Substitutions in an antibody Fv modelled against a heavy-metal-associated domain

The target is a heavy-metal-associated domain-containing protein from an unclassified Thiobacillus: MTKLIRFQVIGEERMHCASCEARVVLGLRRLPGVRDVHASAQTQQISVSVDSGPVTSEQLQEKLLELGYRAEPVARDH

The starting design is an antibody Fv with heavy and light variable domains: VH: DVQLQESGPSLVKPSQTLSLTCSVTGDSITNGAWSWIRKFPGNRLEYMGFVNWDGYTAYNPSLKSRISITRDTSKNQYYLDLNSVTTEDTATYYCANDKLSYWGQGTLVTVSA VL: DIVLTQSPATLSVTPGNSVSLSCRASQSVDLLLHWYQQKSHESPRLLIKYASELVSGIPSRFSGSGSGTDFTLSINSVETEDFGMYFCQQGWKKISTFGGGTKLEIK

The site spans a helical stretch of the target, including A18, S19, A22, R23, L26 and R30, and the loop residues H16, C17, A41 and Q42. The heavy chain meets the loops and A18, while the light chain lies along the helix. Binder residues are labelled heavy or light, and numbering is sequential along each chain, with no antibody scheme applied.

All structures and outcomes are computed, and none has been checked by experiment. Each trial makes one substitution in the baseline, the best design up to that point, and is compared with it.

Trial 1 makes heavy F50Q in CDR-H2, and computed binding goes down. The phenylalanine ring rests against target C17, whereas glutamine hardly reaches it. A cysteine side chain is fairly hydrophobic, so a flexible, polar amide is probably a poorer partner than the ring. The starting design remains the baseline.

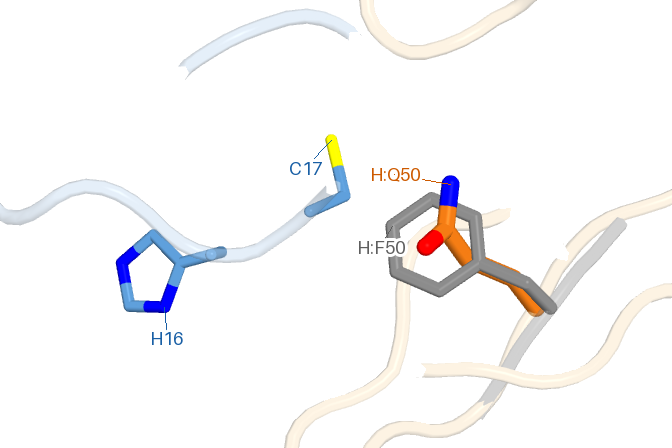
Heavy F50Q is shown with the old side chain in gray, the new one in orange, and target H16 and C17 in blue. Throughout, dashed lines are the polar contacts of just the one model drawn; only those that persist from model to model count as bonds in the text.

In trial 2, heavy T30Y in CDR-H1 leaves predicted binding about level. The threonine's backbone forms a hydrogen bond with target Q42, while the tyrosine makes only a glancing contact there. That bond may therefore contribute little. The substitution is not kept.

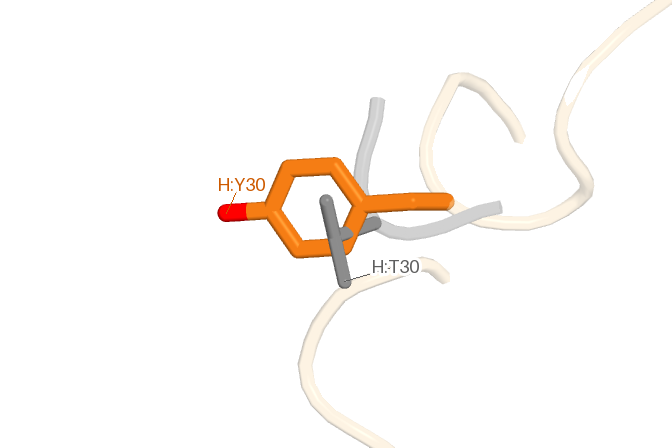
Heavy T30Y is shown with no target residue close enough to be drawn.

Trial 3 tests heavy T30S, and the predicted effect is neutral. Serine preserves the backbone hydrogen bond to target Q42, which has no evident need for threonine's methyl group. With both a smaller and a much larger residue tolerated, the side chain here appears to matter little. Heavy T30 stays.

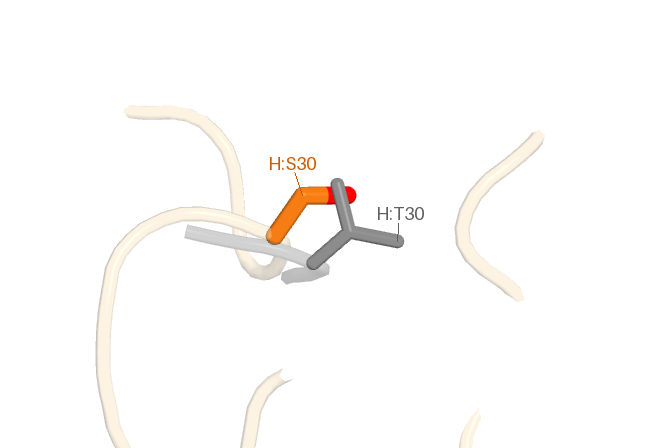
Heavy T30S appears alone, with no target residue within drawing range.

Light G91N in CDR-L3, trial 4, brings no appreciable change in computed binding. Glycine only brushes target S19, whereas asparagine sits against it and forms a hydrogen bond to it through its own backbone. The cost of removing water from the amide may offset these added contacts. The baseline is unchanged.

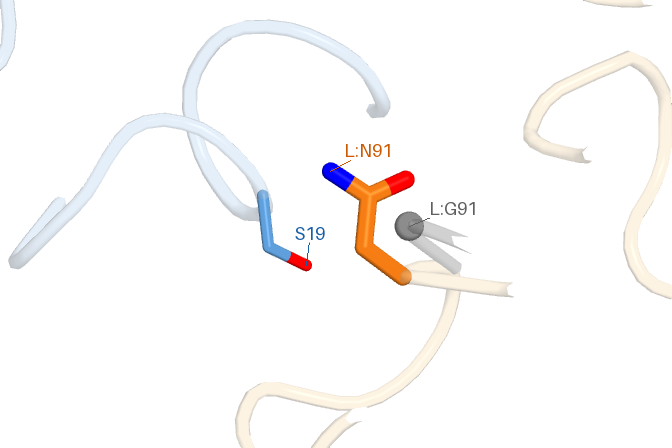
Light G91N is shown beside target S19.

Trial 5 introduces heavy N31I in CDR-H1 and gives a predicted gain. Both residues lie at the edge of contact with target Q42, so the local contacts do not explain the result. Elsewhere, heavy D98 now fits against target A18, which could reflect a small adjustment in how the heavy chain sits. Heavy I31 enters the baseline.

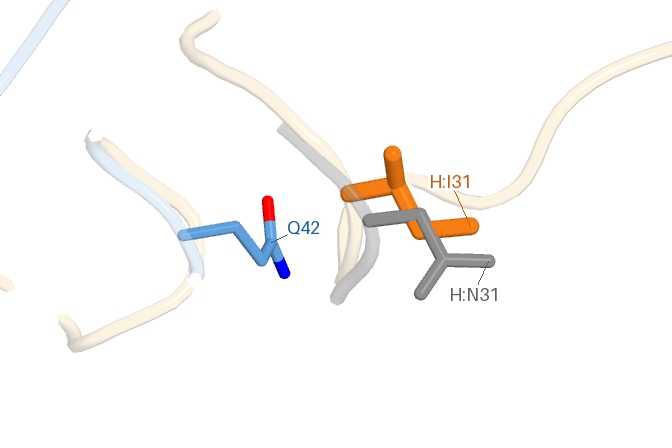
Heavy N31I is shown with target Q42.

With light G91E in trial 6, the predicted effect is negative. Like asparagine before it, glutamate turns a marginal contact with target S19 into close packing and a backbone hydrogen bond, and light L32 also gains contact with target R23. Since the uncharged amide is tolerated, a plausible cause is the cost of partly burying a charge with no salt bridge to compensate. Light G91 is retained.

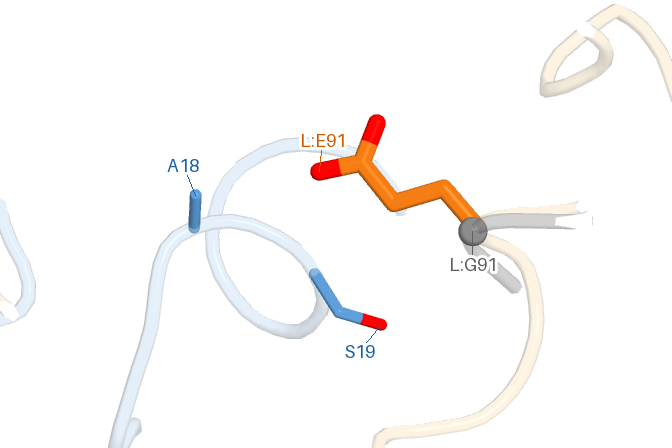
Light G91E is drawn with target A18 and S19.

Trial 7, light K94R in CDR-L3, leaves computed binding essentially where it is. Lysine lies against target C17 and C20. Arginine keeps those contacts and adds packing with target H16, a salt bridge to target E13 and a hydrogen bond to the backbone of target R14. Such polar bonds compete with water, which may be why the richer network brings no advantage. The baseline keeps lysine.

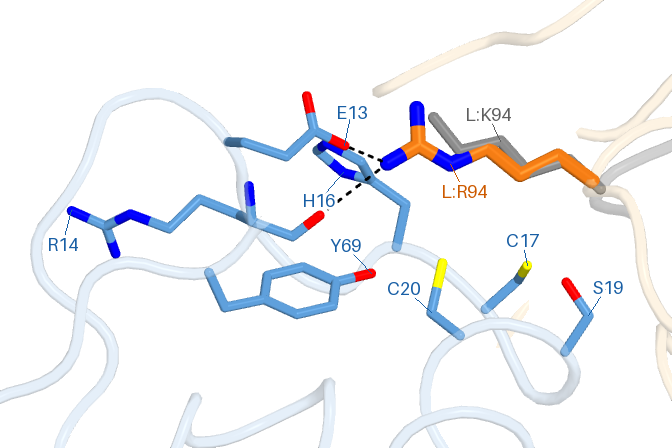
Light K94R is shown among target E13, R14, H16, C17, S19, C20 and Y69.

Light D30M in CDR-L1 produces a predicted loss in trial 8. Aspartate touches target L26 and forms a salt bridge with target R30, while methionine touches both but cannot pair with the charge. New backbone hydrogen bonds from light G91 and K93 to target S19, and contact between heavy F50 and target H16, apparently fail to make up for the salt bridge. The substitution is dropped.

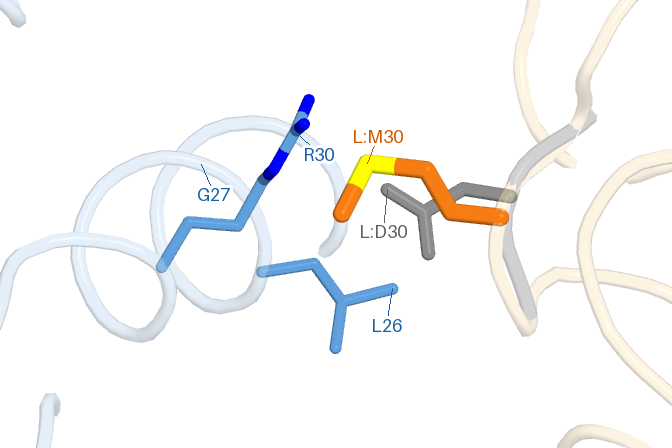
Light D30M is shown with target L26, G27 and R30.

In trial 9, heavy D98S in CDR-H3 lowers computed binding. Aspartate sits against target A18 and hydrogen bonds to its backbone, but the shorter serine holds no lasting contact with the target. Heavy F50 also loses target C17, and light K94 loses target C20, suggesting that the aspartate helps position this whole segment. Heavy D98 stays.

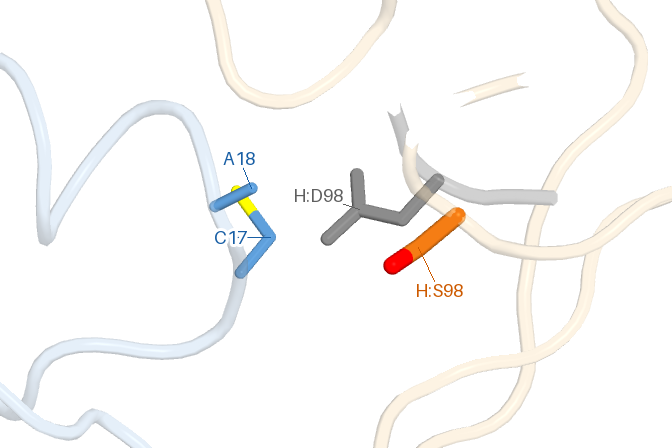
Heavy D98S is drawn beside target C17 and A18.

Trial 10 makes heavy F50Y, and the predicted effect is negative. Tyrosine meets target C17 as phenylalanine does, but heavy D98 no longer packs against target A18. The added hydroxyl may be too polar or too bulky for this spot and so disturb the neighbouring fit. Phenylalanine is retained.

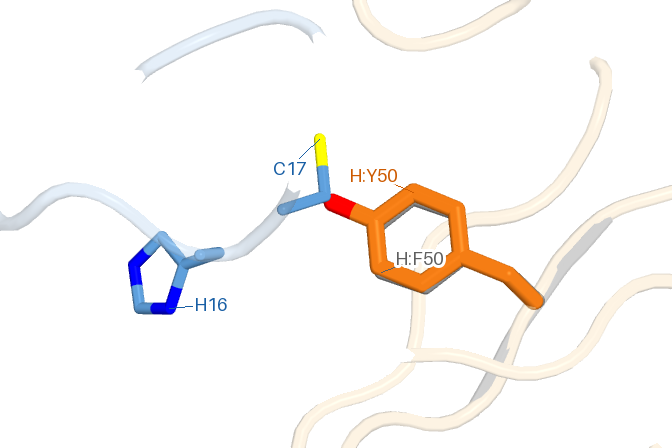
Heavy F50Y is shown with target H16 and C17.

Heavy Y56S in CDR-H2, trial 11, results in a predicted loss. The tyrosine ring lies against target H16, whereas serine has no stable partner. Heavy W53 also loses target H16, and heavy D98 gives up its hydrogen bond and packing with target A18, ending up near the like charge of target E21. The ring seems to steady the wider pose, and it remains in the baseline.

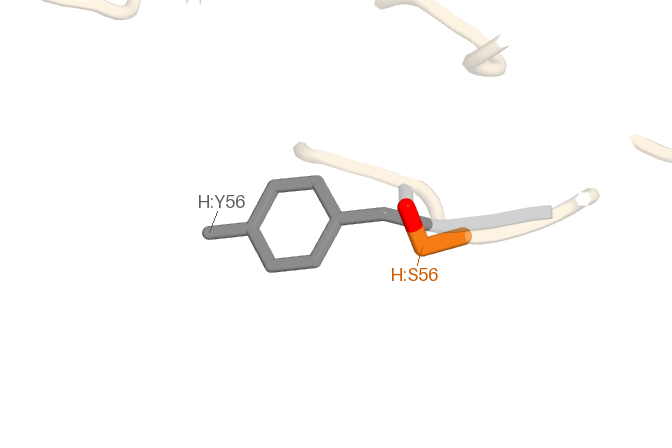
Heavy Y56S is shown with the old binder laid onto the new pose and no target residue near enough to be drawn.

Trial 12 tests light L32V in CDR-L1, and computed binding goes up. Leucine contacts target A22 and L26, while valine contacts only A22. The shorter hydrophobic side chain may let the light chain settle more comfortably on the helix, although the contacts alone do not establish this. Light V32 is carried forward with heavy I31.

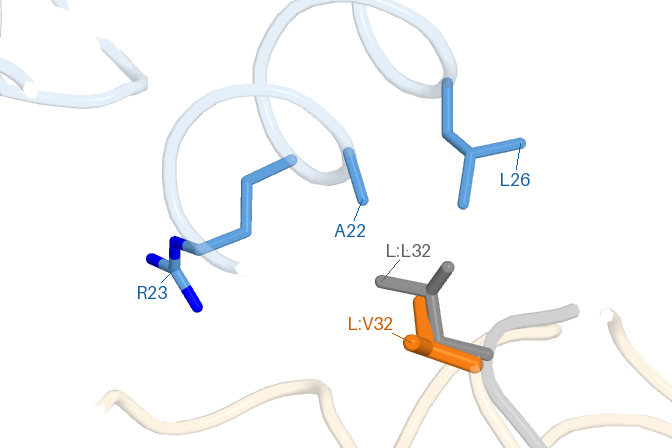
Light L32V is drawn with target A22, R23 and L26.

In trial 13, heavy F50V causes a large predicted loss. Valine keeps no consistent contact with the target, so the packing of phenylalanine against target C17 disappears. Taken with the glutamine and tyrosine results, this suggests that the position needs both the reach of a ring and a nonpolar tip. The substitution is discarded.

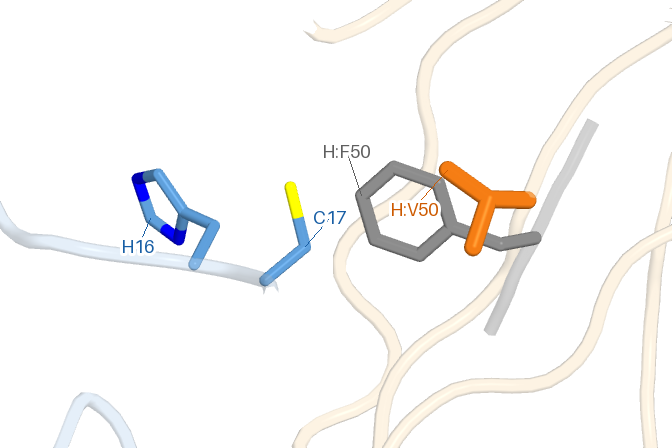
Heavy F50V is shown beside target H16 and C17.

Light D30Q, in trial 14, has a negative predicted effect. Glutamine replaces the salt bridge to target R30 with a hydrogen bond and gives up the contact with target L26. A salt bridge between light K94 and target E13, present in the current baseline, is lost too. Both uncharged replacements fall short of aspartate, pointing to the negative charge as the useful feature. Light D30 stays.

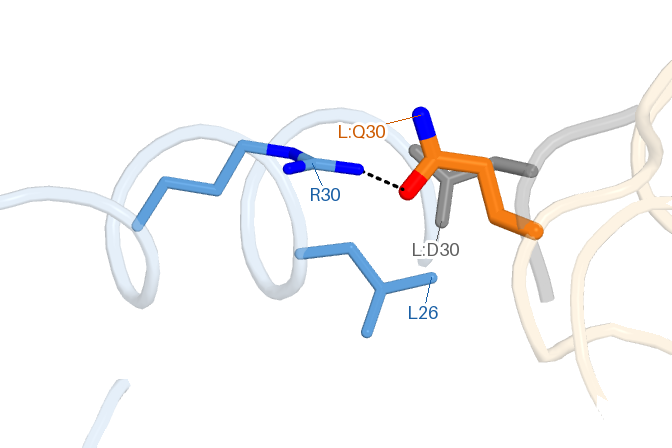
Light D30Q is shown with target L26 and R30.

Trial 15 makes heavy K99M in CDR-H3, and computed binding holds steady. Both side chains lie against target A18, and heavy F50 picks up a contact with target H16. The lysine probably contributes through its hydrocarbon stem, which methionine can mimic, more than through its charge. The baseline does not change.

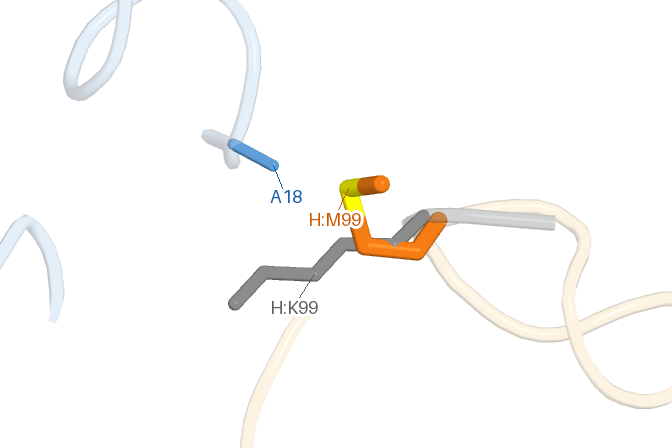
Heavy K99M is drawn beside target A18.

Heavy W53F in CDR-H2 yields a predicted gain in trial 16. Tryptophan spans target H16, A41 and Q42, whereas phenylalanine keeps A41 and Q42 and releases H16. The smaller ring may fit more easily between the target loops, with target H16 still held by heavy N52 and Y56. Heavy F53 joins the baseline.

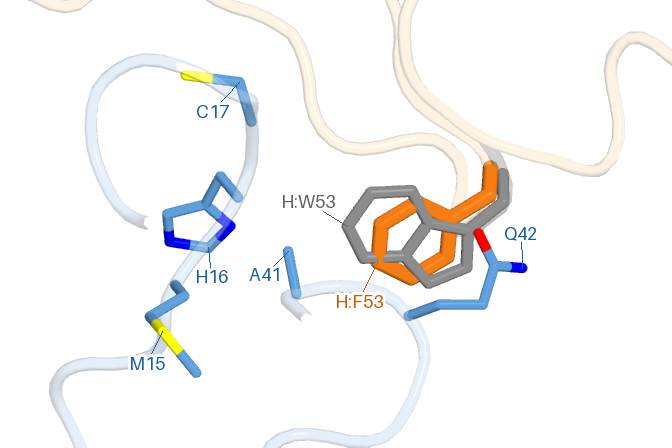
Heavy W53F is shown among target M15, H16, C17, A41 and Q42.

In trial 17, light Y50F in CDR-L2 makes no clear difference to predicted binding. Either ring only grazes target A22, so the hydroxyl appears to have no important role at the interface. Light Y50 is retained.

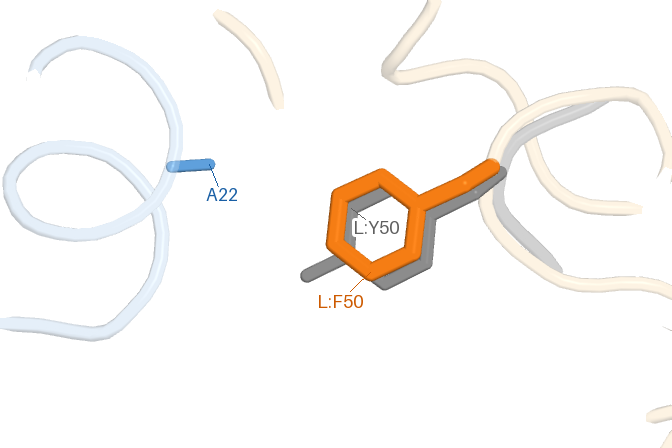
Light Y50F is shown with target A22.

Trial 18 introduces light V32Y, and computed binding goes down sharply. Tyrosine keeps valine's contact with target A22, hydrogen bonds to that residue's backbone and reaches target L26. Light W92 gains a backbone hydrogen bond to target R23, but light L31 loses its contact with target L26. Crowding is a likely explanation, since the predictions worsen with size from valine through leucine to tyrosine. Light V32 stays.

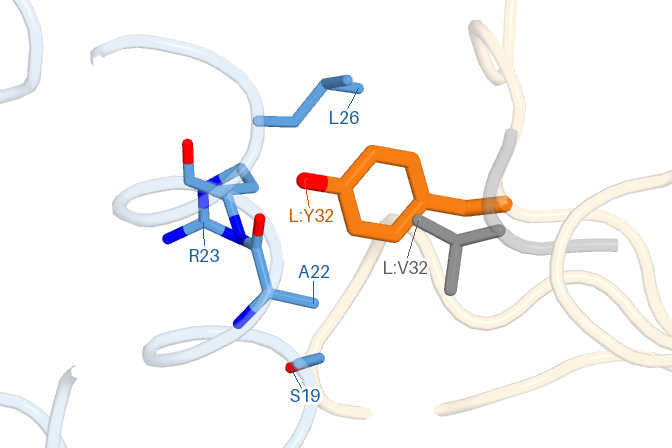
Light V32Y is drawn with target S19, A22, R23 and L26.

The best design overall carries heavy N31I, heavy W53F and light L32V. It shows a large predicted gain over the start, and its interface is modelled with confidence.

The final sequence is: VH: DVQLQESGPSLVKPSQTLSLTCSVTGDSITIGAWSWIRKFPGNRLEYMGFVNFDGYTAYNPSLKSRISITRDTSKNQYYLDLNSVTTEDTATYYCANDKLSYWGQGTLVTVSA VL: DIVLTQSPATLSVTPGNSVSLSCRASQSVDLVLHWYQQKSHESPRLLIKYASELVSGIPSRFSGSGSGTDFTLSINSVETEDFGMYFCQQGWKKISTFGGGTKLEIK

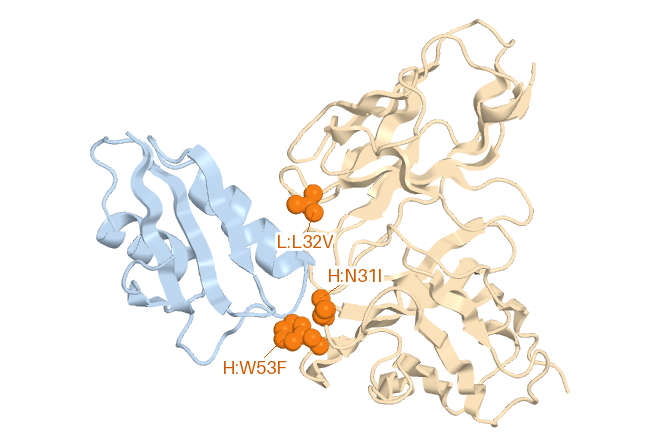
The whole final complex is shown with the target in pale blue, the binder in pale orange and the side chains that differ from the start as orange spheres.

Against this target, the predictions favor a heavy chain that holds target H16, C17 and A18 with aromatic rings and backbone-directed hydrogen bonds. That means phenylalanine at heavy 50 against C17, tyrosine at heavy 56 against H16 and aspartate at heavy 98 bonded to the backbone of A18. Phenylalanine is preferred to tryptophan at heavy 53, beside target A41 and Q42, and isoleucine to asparagine at heavy 31, for reasons that remain unclear. Along the helix, the predictions favor aspartate at light 30 to pair with target R30 and a compact hydrophobic residue, valine, at light 32 against target A22. Heavy N52, light L31 and light W92 also contact the target, but their preferences are untested.

The changes to avoid, by the same predictions, are removing or hydroxylating the ring at heavy 50, cutting heavy 56 or 98 back to serine, neutralizing light 30, adding bulk at light 32 and placing a negative charge at light 91. Heavy 30 and 99 and light 50 and 94 tolerate the substitutions tried without benefiting from them. Added contacts are a poor guide here, and modelled binding appears to depend more on side chains whose size and charge match their place on the target.